The binder covers a mostly nonpolar patch on the chemotaxis protein CheY from Desulfobacterales, formed by one face of a helix and the loop that follows it. Charged residues line the edges, including two at the start of a neighbouring helix.

Target sequence: MKRILFVDDDKTAHPLLKAMFPDWQILSAYTGLEALEVLEKEYGLIVITDVHMPKMDGIKLLKAIREKHPMVQVIVLSATDQSQVLLEAYKAGANDFISKPFEREEVIEAINNTKRKIDRWEQAMGNLHEKKGKCW

Starting binder, a nanobody (VHH): QVQLQESGGGLVQAGGSLRLSCAASGSTIEDLIVGWYRQAPGKQREFVAISFGKRKYLAGSVKGRFTISRDNAKNTVYLQMNSLEPEDTAVYYCNVFKDEEFYWGQGTQVTVSA

Co-folded model of the target and the binder:
């Protein structure tokens, strides 16, 4: 089962994403600050965040996540004609991106690729220490 | 509490058509997200179609062949399935999303023979 933190100030996007993935656990945050509060209490989440949000935008959120929760994987939602935003997200350490308006298949691909990469890292770290390998 | 009943499944030859119905009771569904999903043997359940207001979202594998529609007077959602292929064989489920919960029907079997 996938565990997702979806961060978007558009209230209609949340039930739509949940309906596309009724078997996933999708937690909602409507601001970047709210997302950080969720991440203090919840583990094992992949974050999907819109870029344009009031108060704390998705790039600022990504940078804050990298400082406080370095193993949390972050996927950015962006319009396809915003190449400078994508470059900023890439530089800030985004794990992938999804084009808006999002399609179910694109979300699946981004999530699966992101999970495959982090699982490899977790496996490698566990093998090096030969003890419980998941600290994050 | 919403109750859903699917109907319209059955056996059909490849290239044929079926219309599935999802009748709701216990709540009106006009303003709710309603979805169709399917599960083939040995596979995870997959998304087929969603109706949300006037917007419709279909899985890539069924675009151009399937259509989702509503009859709000009958509190019913339909899935029109055309140009059926053996790969469309599955149990088809409808659901609604209300009050942060999904309500599921029992499913209806669709079998497409070569």
């Amino acid at each position: 089962m996938k565990r997702i933190l979806f961060v978007d100030d558009d209230k209609t996007a949340h039930p739509l994403l949940k309906a596309m993935f009724p078997d996933w656990q999708i937690l909602s945050a409507y601001t970047g600050l709210e997302a950080l509060e969720v991440l203090e209490k919840e583990y094992g989440l992949i974050v999907i965040t819109d870029v344009h949000m009031p108060k704390m935008d998705g790039i600022k959120l990504l940078k804050a996540i990298r400082e406080k929760h370095p193993m949390v994987q972050v996927i950015v939602l962006s319009a396809t004609d915003q190449s400078q935003v994508l470059l900023e997200a890439y530089k800030a350490g985004a794990n992938d991106f999804i084009s808006k308006p999002f399609e179910r298949e694109e979300v699946i691909e981004a999530i699966n690729n992101t999970k495959r990469k982090i699982d490899r890292w977790e496996q490698a770290m566990g093998n090096l220490h030969e003890k419980k390998g998941k600290c994050w | 509490q919403v109750q859903l009943q699917e109907s319209g499944g059955g056996l059909v030859q490849a290239g044929g058509s079926l219309r599935l119905s999802c009748a709701a009771s216990g709540s009106t569904i006009e303003d709710l997200i309603v979805g169709w999903y399917r599960q083939a043997p040995g596979k995870q359940r997959e998304f087929v179609a969603i109706s949300f207001g006037k917007r419709k979202y279909l899985a890539g594998s069924v675009k151009g062949r399937f259509t989702i529609s509503r009859d709000n007077a009958k509190n019913t959602v339909y899935l029109q399935m055309n140009s059926l292929e053996p790969e469309d064989t599955a149990v088809y489920y409808c659901n609604v999303f209300k009050d942060e919960e999904f309500y599921w029907g029992q499913g209806t079997q669709v079998t497409v023979s070569a």

Numbering runs sequentially along each chain and follows no antibody scheme. All structures and effects on binding are computed, resting on a prediction model's assessment of the interface rather than on measurement.

In the starting design, binder I33, I50, F52, Y57 and F97 together cover the helix face of target T12, P15, L16, K18, A19 and M20. Binder Y37, F102 and W104 gather around target P22 in the loop, while binder F47 and G60 reach target R104 and E105. Salt bridges join binder E100 to target K18 and binder R45 to target D23. All mutations are in the binder, and each candidate is made from and compared with the working design, the best one so far.

The first candidate combines Y57→D in CDR2 with F102→H in CDR3, and predicted binding is stronger. Aspartate gives up the tyrosine's packing on target L16 and only grazes M20. Histidine still rests on target A19 and P22, and adds a hydrogen bond to the K18 backbone that phenylalanine cannot make. Binder I33 and Y37 also gain contacts along the helix. The new bonding may outweigh the lost packing, though neither mutation is tested alone. Both are carried forward.

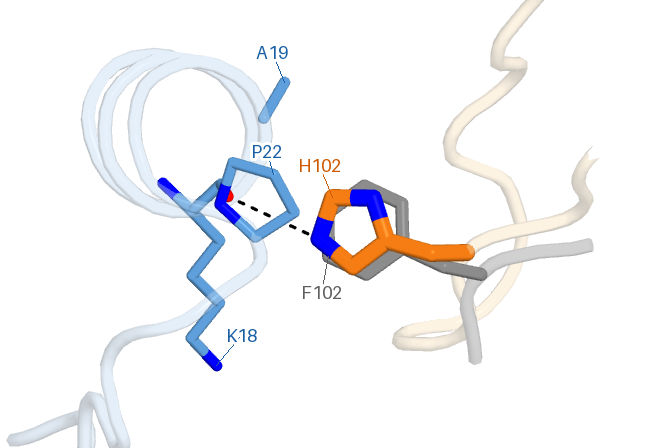
Binder F102→H beside target K18, A19 and P22, with the old side chain in gray, the new one in orange and target residues in blue. Only one of the repeated predictions is pictured each time, with dashes for its possible hydrogen bonds; the discussion ignores those that don't recur across predictions.

T28→S in CDR1 together with H102→N is expected to reduce affinity. Binder position 28 has no lasting contact either way. Asparagine keeps target P22 but loses A19 and the bond to the K18 backbone, which suggests that polarity alone cannot replace the histidine ring.

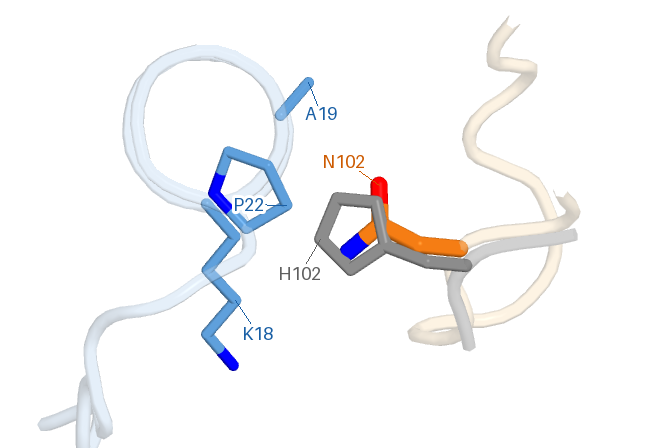
Binder H102→N with target K18, A19 and P22.

With I33→R in CDR1 and E100→R in CDR3, the modelled interaction gets much weaker. The binder can no longer be placed reliably, so only the old contacts offer clues. One arginine puts a charge where isoleucine lay on nonpolar target P15, L16 and A19, and the other replaces the salt-bridge partner of target K18 with a like charge. Either could be costly.

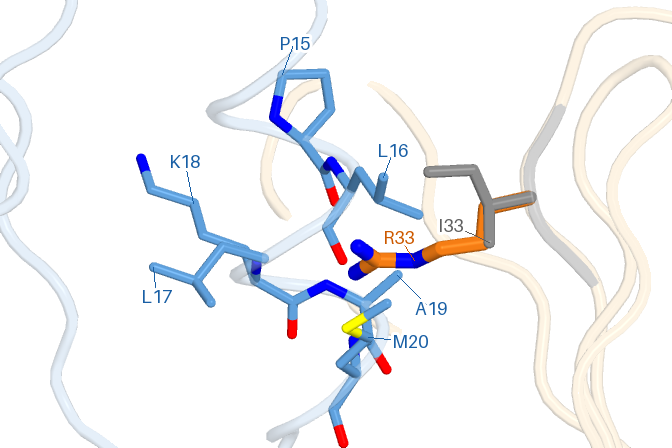
Binder I33→R, laid onto the earlier design's pose, with target residues P15 through M20.

Pairing V34→A in CDR1 with H102→N makes predicted binding far weaker, and no dependable complex emerges. Binder V34 has no stable target contact, but this position usually points into the nanobody core. Shrinking it may loosen CDR1 and compound the loss of the histidine.

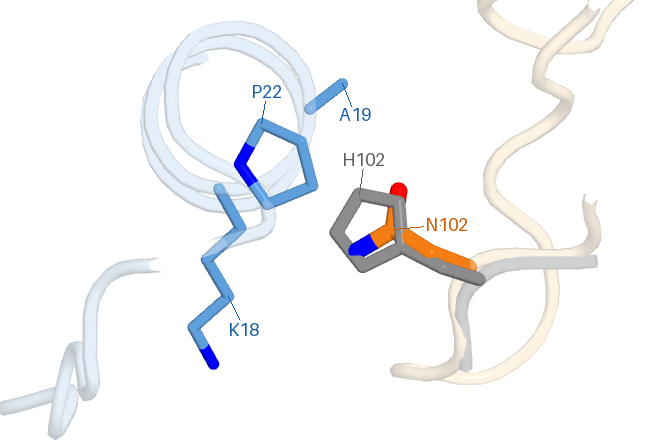
Binder H102→N near target K18, A19 and P22.

F52→I in CDR2 plus F97→H in CDR3 is expected to reduce affinity sharply. In the working design, the first ring lies on target L16 and the second on target P15, K18 and A19. The candidate's own placement is uncertain, but smaller or more polar side chains plausibly cover this surface less well.

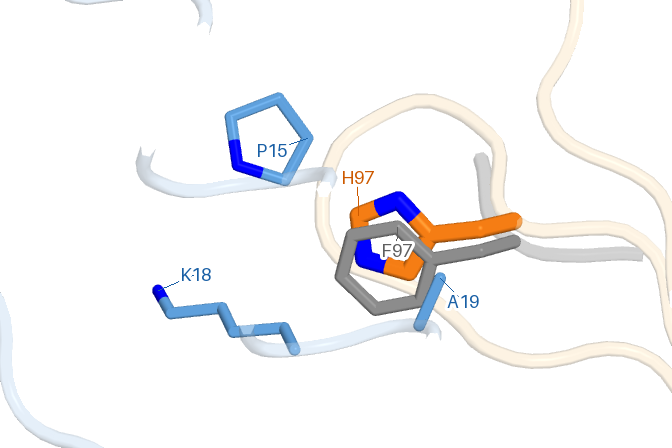
Binder F97→H with target P15, K18 and A19.

The modelled interaction also gets much weaker with D57→P and F97→G, which leave the docking unresolved. Glycine removes the whole ring from target P15, K18 and A19. Binder D57 has little contact to lose, although proline could distort the backbone there.

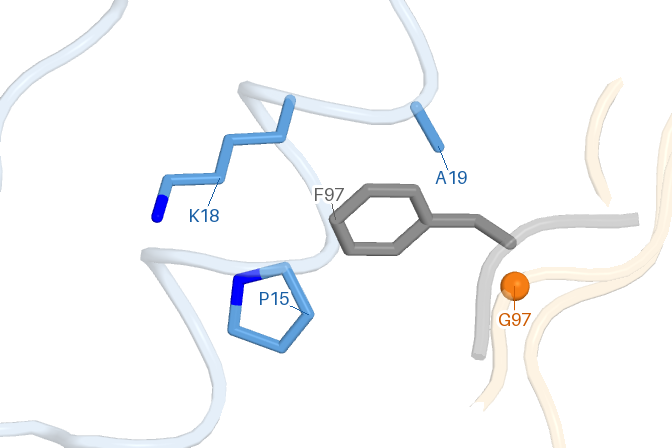
Binder F97→G beside target P15, K18 and A19.

For I33→L with F97→W, predicted binding is far weaker, and the binder finds no convincing position. Both mutations stay hydrophobic, but one moves a branch point and the other enlarges a ring. The original side chains share target P15 and A19, so shape probably matters here as well as hydrophobicity.

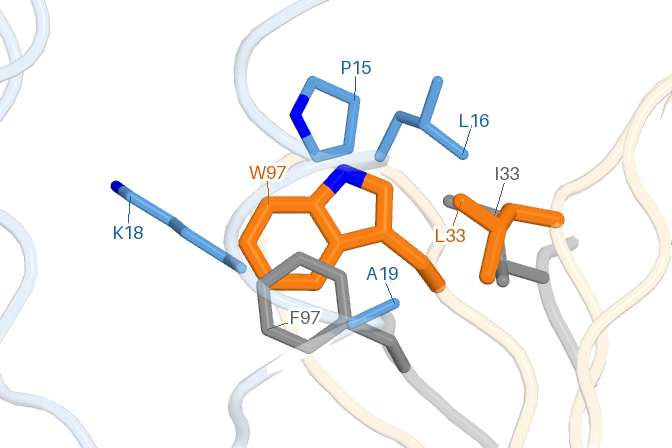
Binder I33→L and F97→W with target P15, L16, K18 and A19.

A candidate carrying D57→E and E100→L is expected to reduce affinity greatly. The longer glutamate reaches the backbone of target R104 with a hydrogen bond, but presses against the like-charged target E103. Leucine abandons the salt bridge to target K18, and binder I33 slips off target P15. Both charge changes look unfavorable, and their shares cannot be separated.

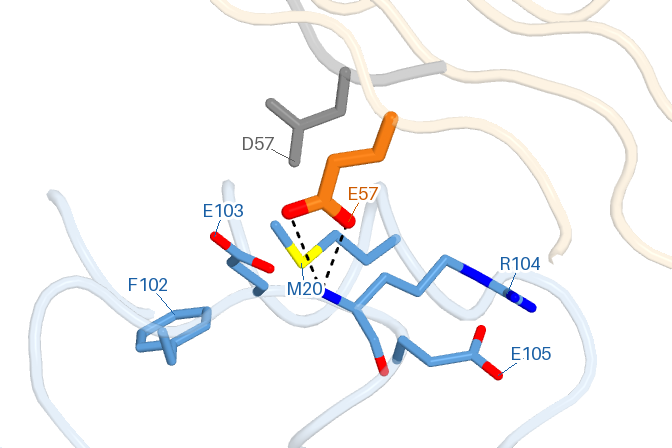
Binder D57→E with target M20, F102, E103, R104 and E105.

With D57→S and F97→Y, the modelled interaction gets weaker. Serine trades a faint contact with target M20 for one with target R104, while tyrosine covers the same residues as phenylalanine. The contacts do not explain the decline.

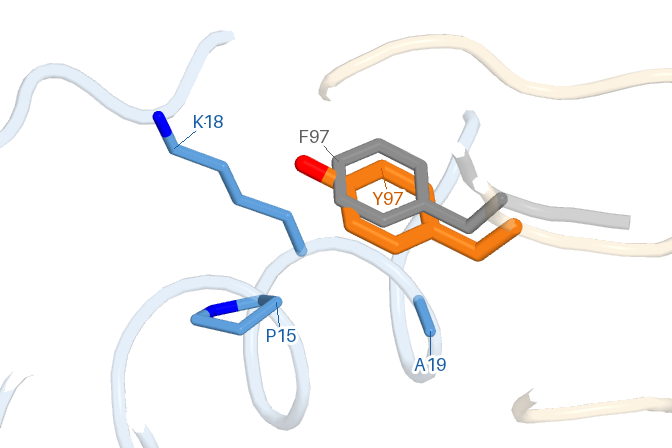
Binder F97→Y near target P15, K18 and A19.

I33→Q alone makes predicted binding far weaker, with no trustworthy pose. The likely cause is a polar amide facing target P15, L16 and A19, whose side chains offer no hydrogen bonds to replace those it makes with water.

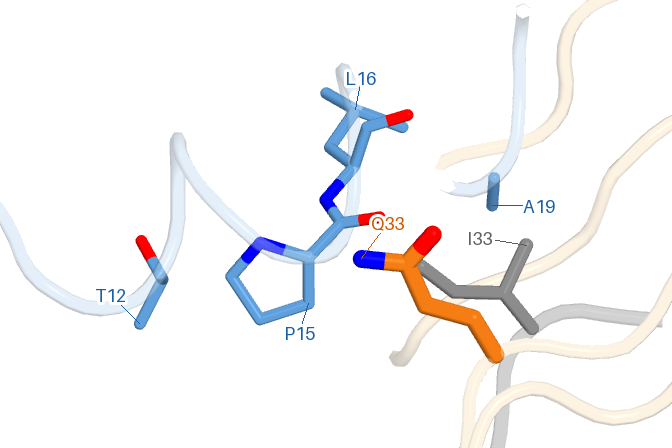
Binder I33→Q with target T12, P15, L16 and A19.

I33→P alone is expected to enhance affinity greatly. Proline keeps target P15 and A19 and lets go of L16. Binder F52 now also packs against target T12 and P15, while binder H102 loses target A19. A compact, rigid ring may steady CDR1 and let F52 settle onto the helix. This mutation joins the working design.

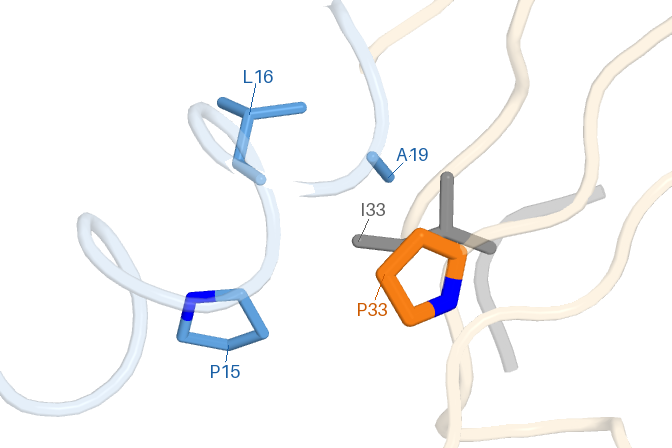
Binder I33→P with target P15, L16 and A19.

After P33→Y, the modelled interaction gets much weaker. Tyrosine touches target L16 and A19 but leaves P15. Binder H102 regains target A19, yet binder F52 loses target T12 and P15, as if the bulky ring props that part of the interface open.

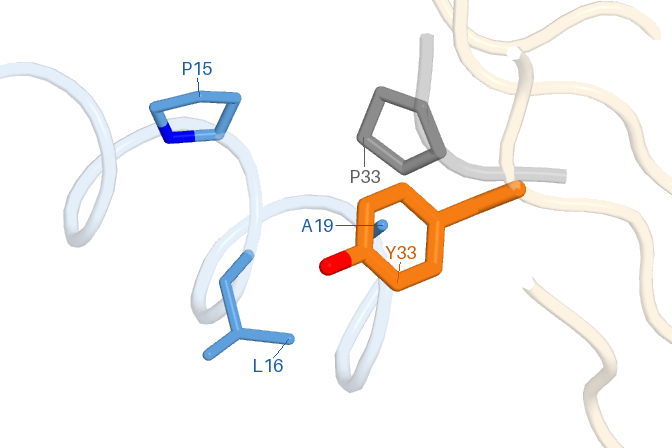
Binder P33→Y beside target P15, L16 and A19.

Predicted binding is far weaker with P33→F and the CDR2 mutation R55→P. Phenylalanine covers target P15, L16 and A19, but binder F52 comes away from target T12, P15 and L16. Proline also loses the arginine's packing on target L16 and its hydrogen bond to the backbone of target F102. The resemblance to the tyrosine candidate points to crowding at position 33, though both mutations may contribute.

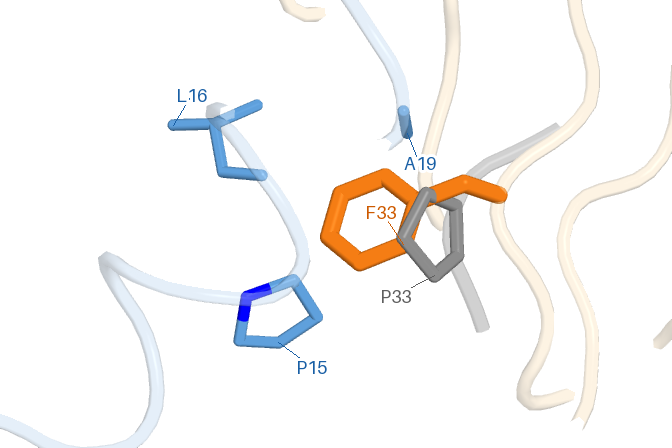
Binder P33→F near target P15, L16 and A19.

R55→F leaves predicted binding about the same. The ring lies on target L16 and M20, and the added packing may offset the lost bond to the target F102 backbone. The working design keeps arginine.

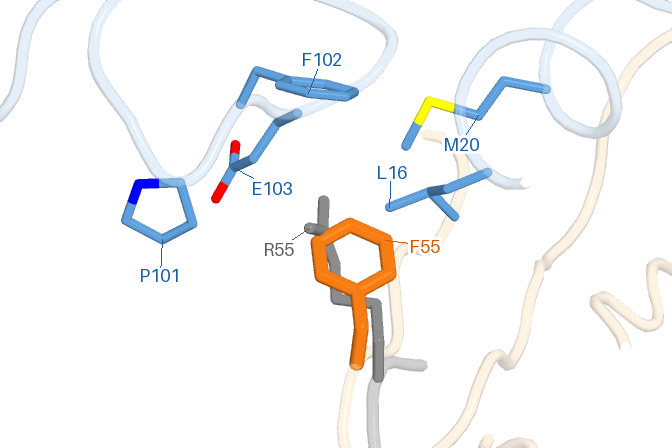
Binder R55→F with target L16, M20, P101, F102 and E103.

With R55→S, the modelled interaction is likewise essentially unchanged. Serine only brushes target L16 and lacks the backbone bond, so the arginine's contacts appear to contribute little. This mutation is not kept either.

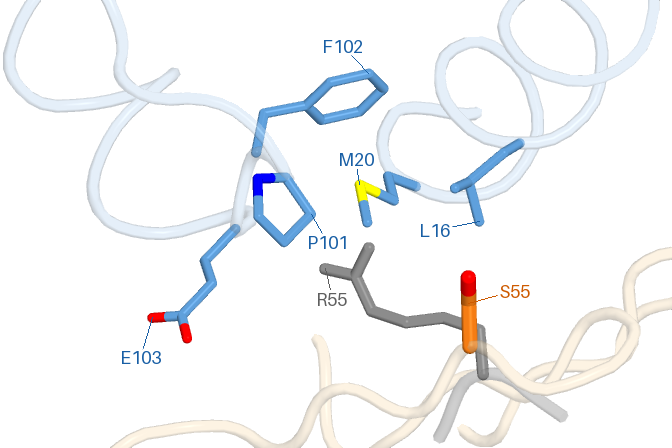
Binder R55→S with target L16, M20, P101, F102 and E103.

G53→Y in CDR2 with N95→L in CDR3 is expected to enhance affinity. Neither original residue contacts the target consistently. Tyrosine just reaches target T12, leucine settles on target A19 and P22, and binder I50 picks up target L16. Leucine's nonpolar packing is the more obvious explanation, but no candidate isolates it. Both mutations are kept.

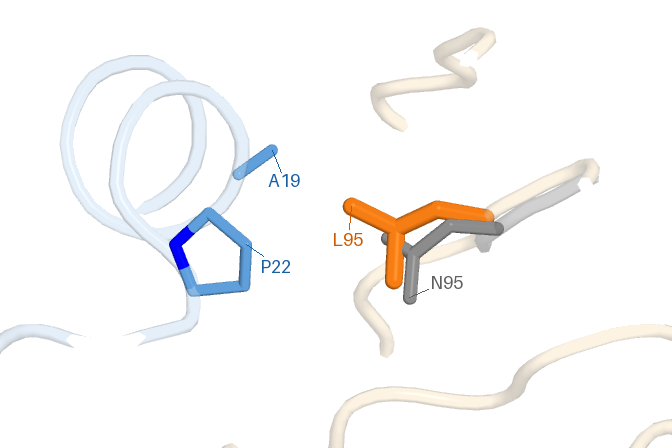
Binder N95→L with target A19 and P22.

The best design overall carries I33→P, G53→Y, Y57→D, N95→L and F102→H. Its predicted binding is far stronger than the starting design's, and its interface is modelled with confidence.

Final sequence: QVQLQESGGGLVQAGGSLRLSCAASGSTIEDLPVGWYRQAPGKQREFVAISFYKRKDLAGSVKGRFTISRDNAKNTVYLQMNSLEPEDTAVYYCLVFKDEEHYWGQGTQVTVSA

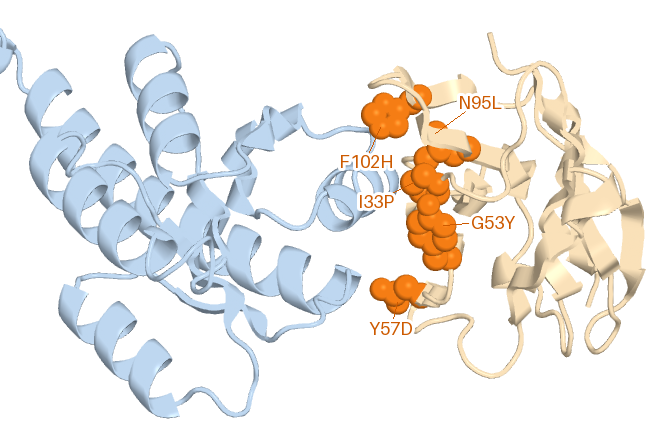
The whole final complex, with the target in pale blue, the binder in pale orange and the side chains that differ from the start as orange spheres.

The predictions favor a close-fitting nonpolar cover over target P15, L16, A19, M20 and P22. On the binder, that means a compact proline at 33 and phenylalanines at 52 and 97, accompanied in the best design by I50, L95 and W104. Polar groups are favored where they have partners: binder H102 and Y37 bond to the backbone at the end of the target helix, and binder E100 pairs with target K18. Binder position 55 tolerates arginine, phenylalanine or serine.

The clearest things to avoid are polar or bulky side chains at binder 33. On the less direct evidence of paired mutations, the predictions also disfavor replacing binder F97, shrinking V34, putting asparagine at 102, removing the acid at 100, or extending the acid at 57 toward target E103.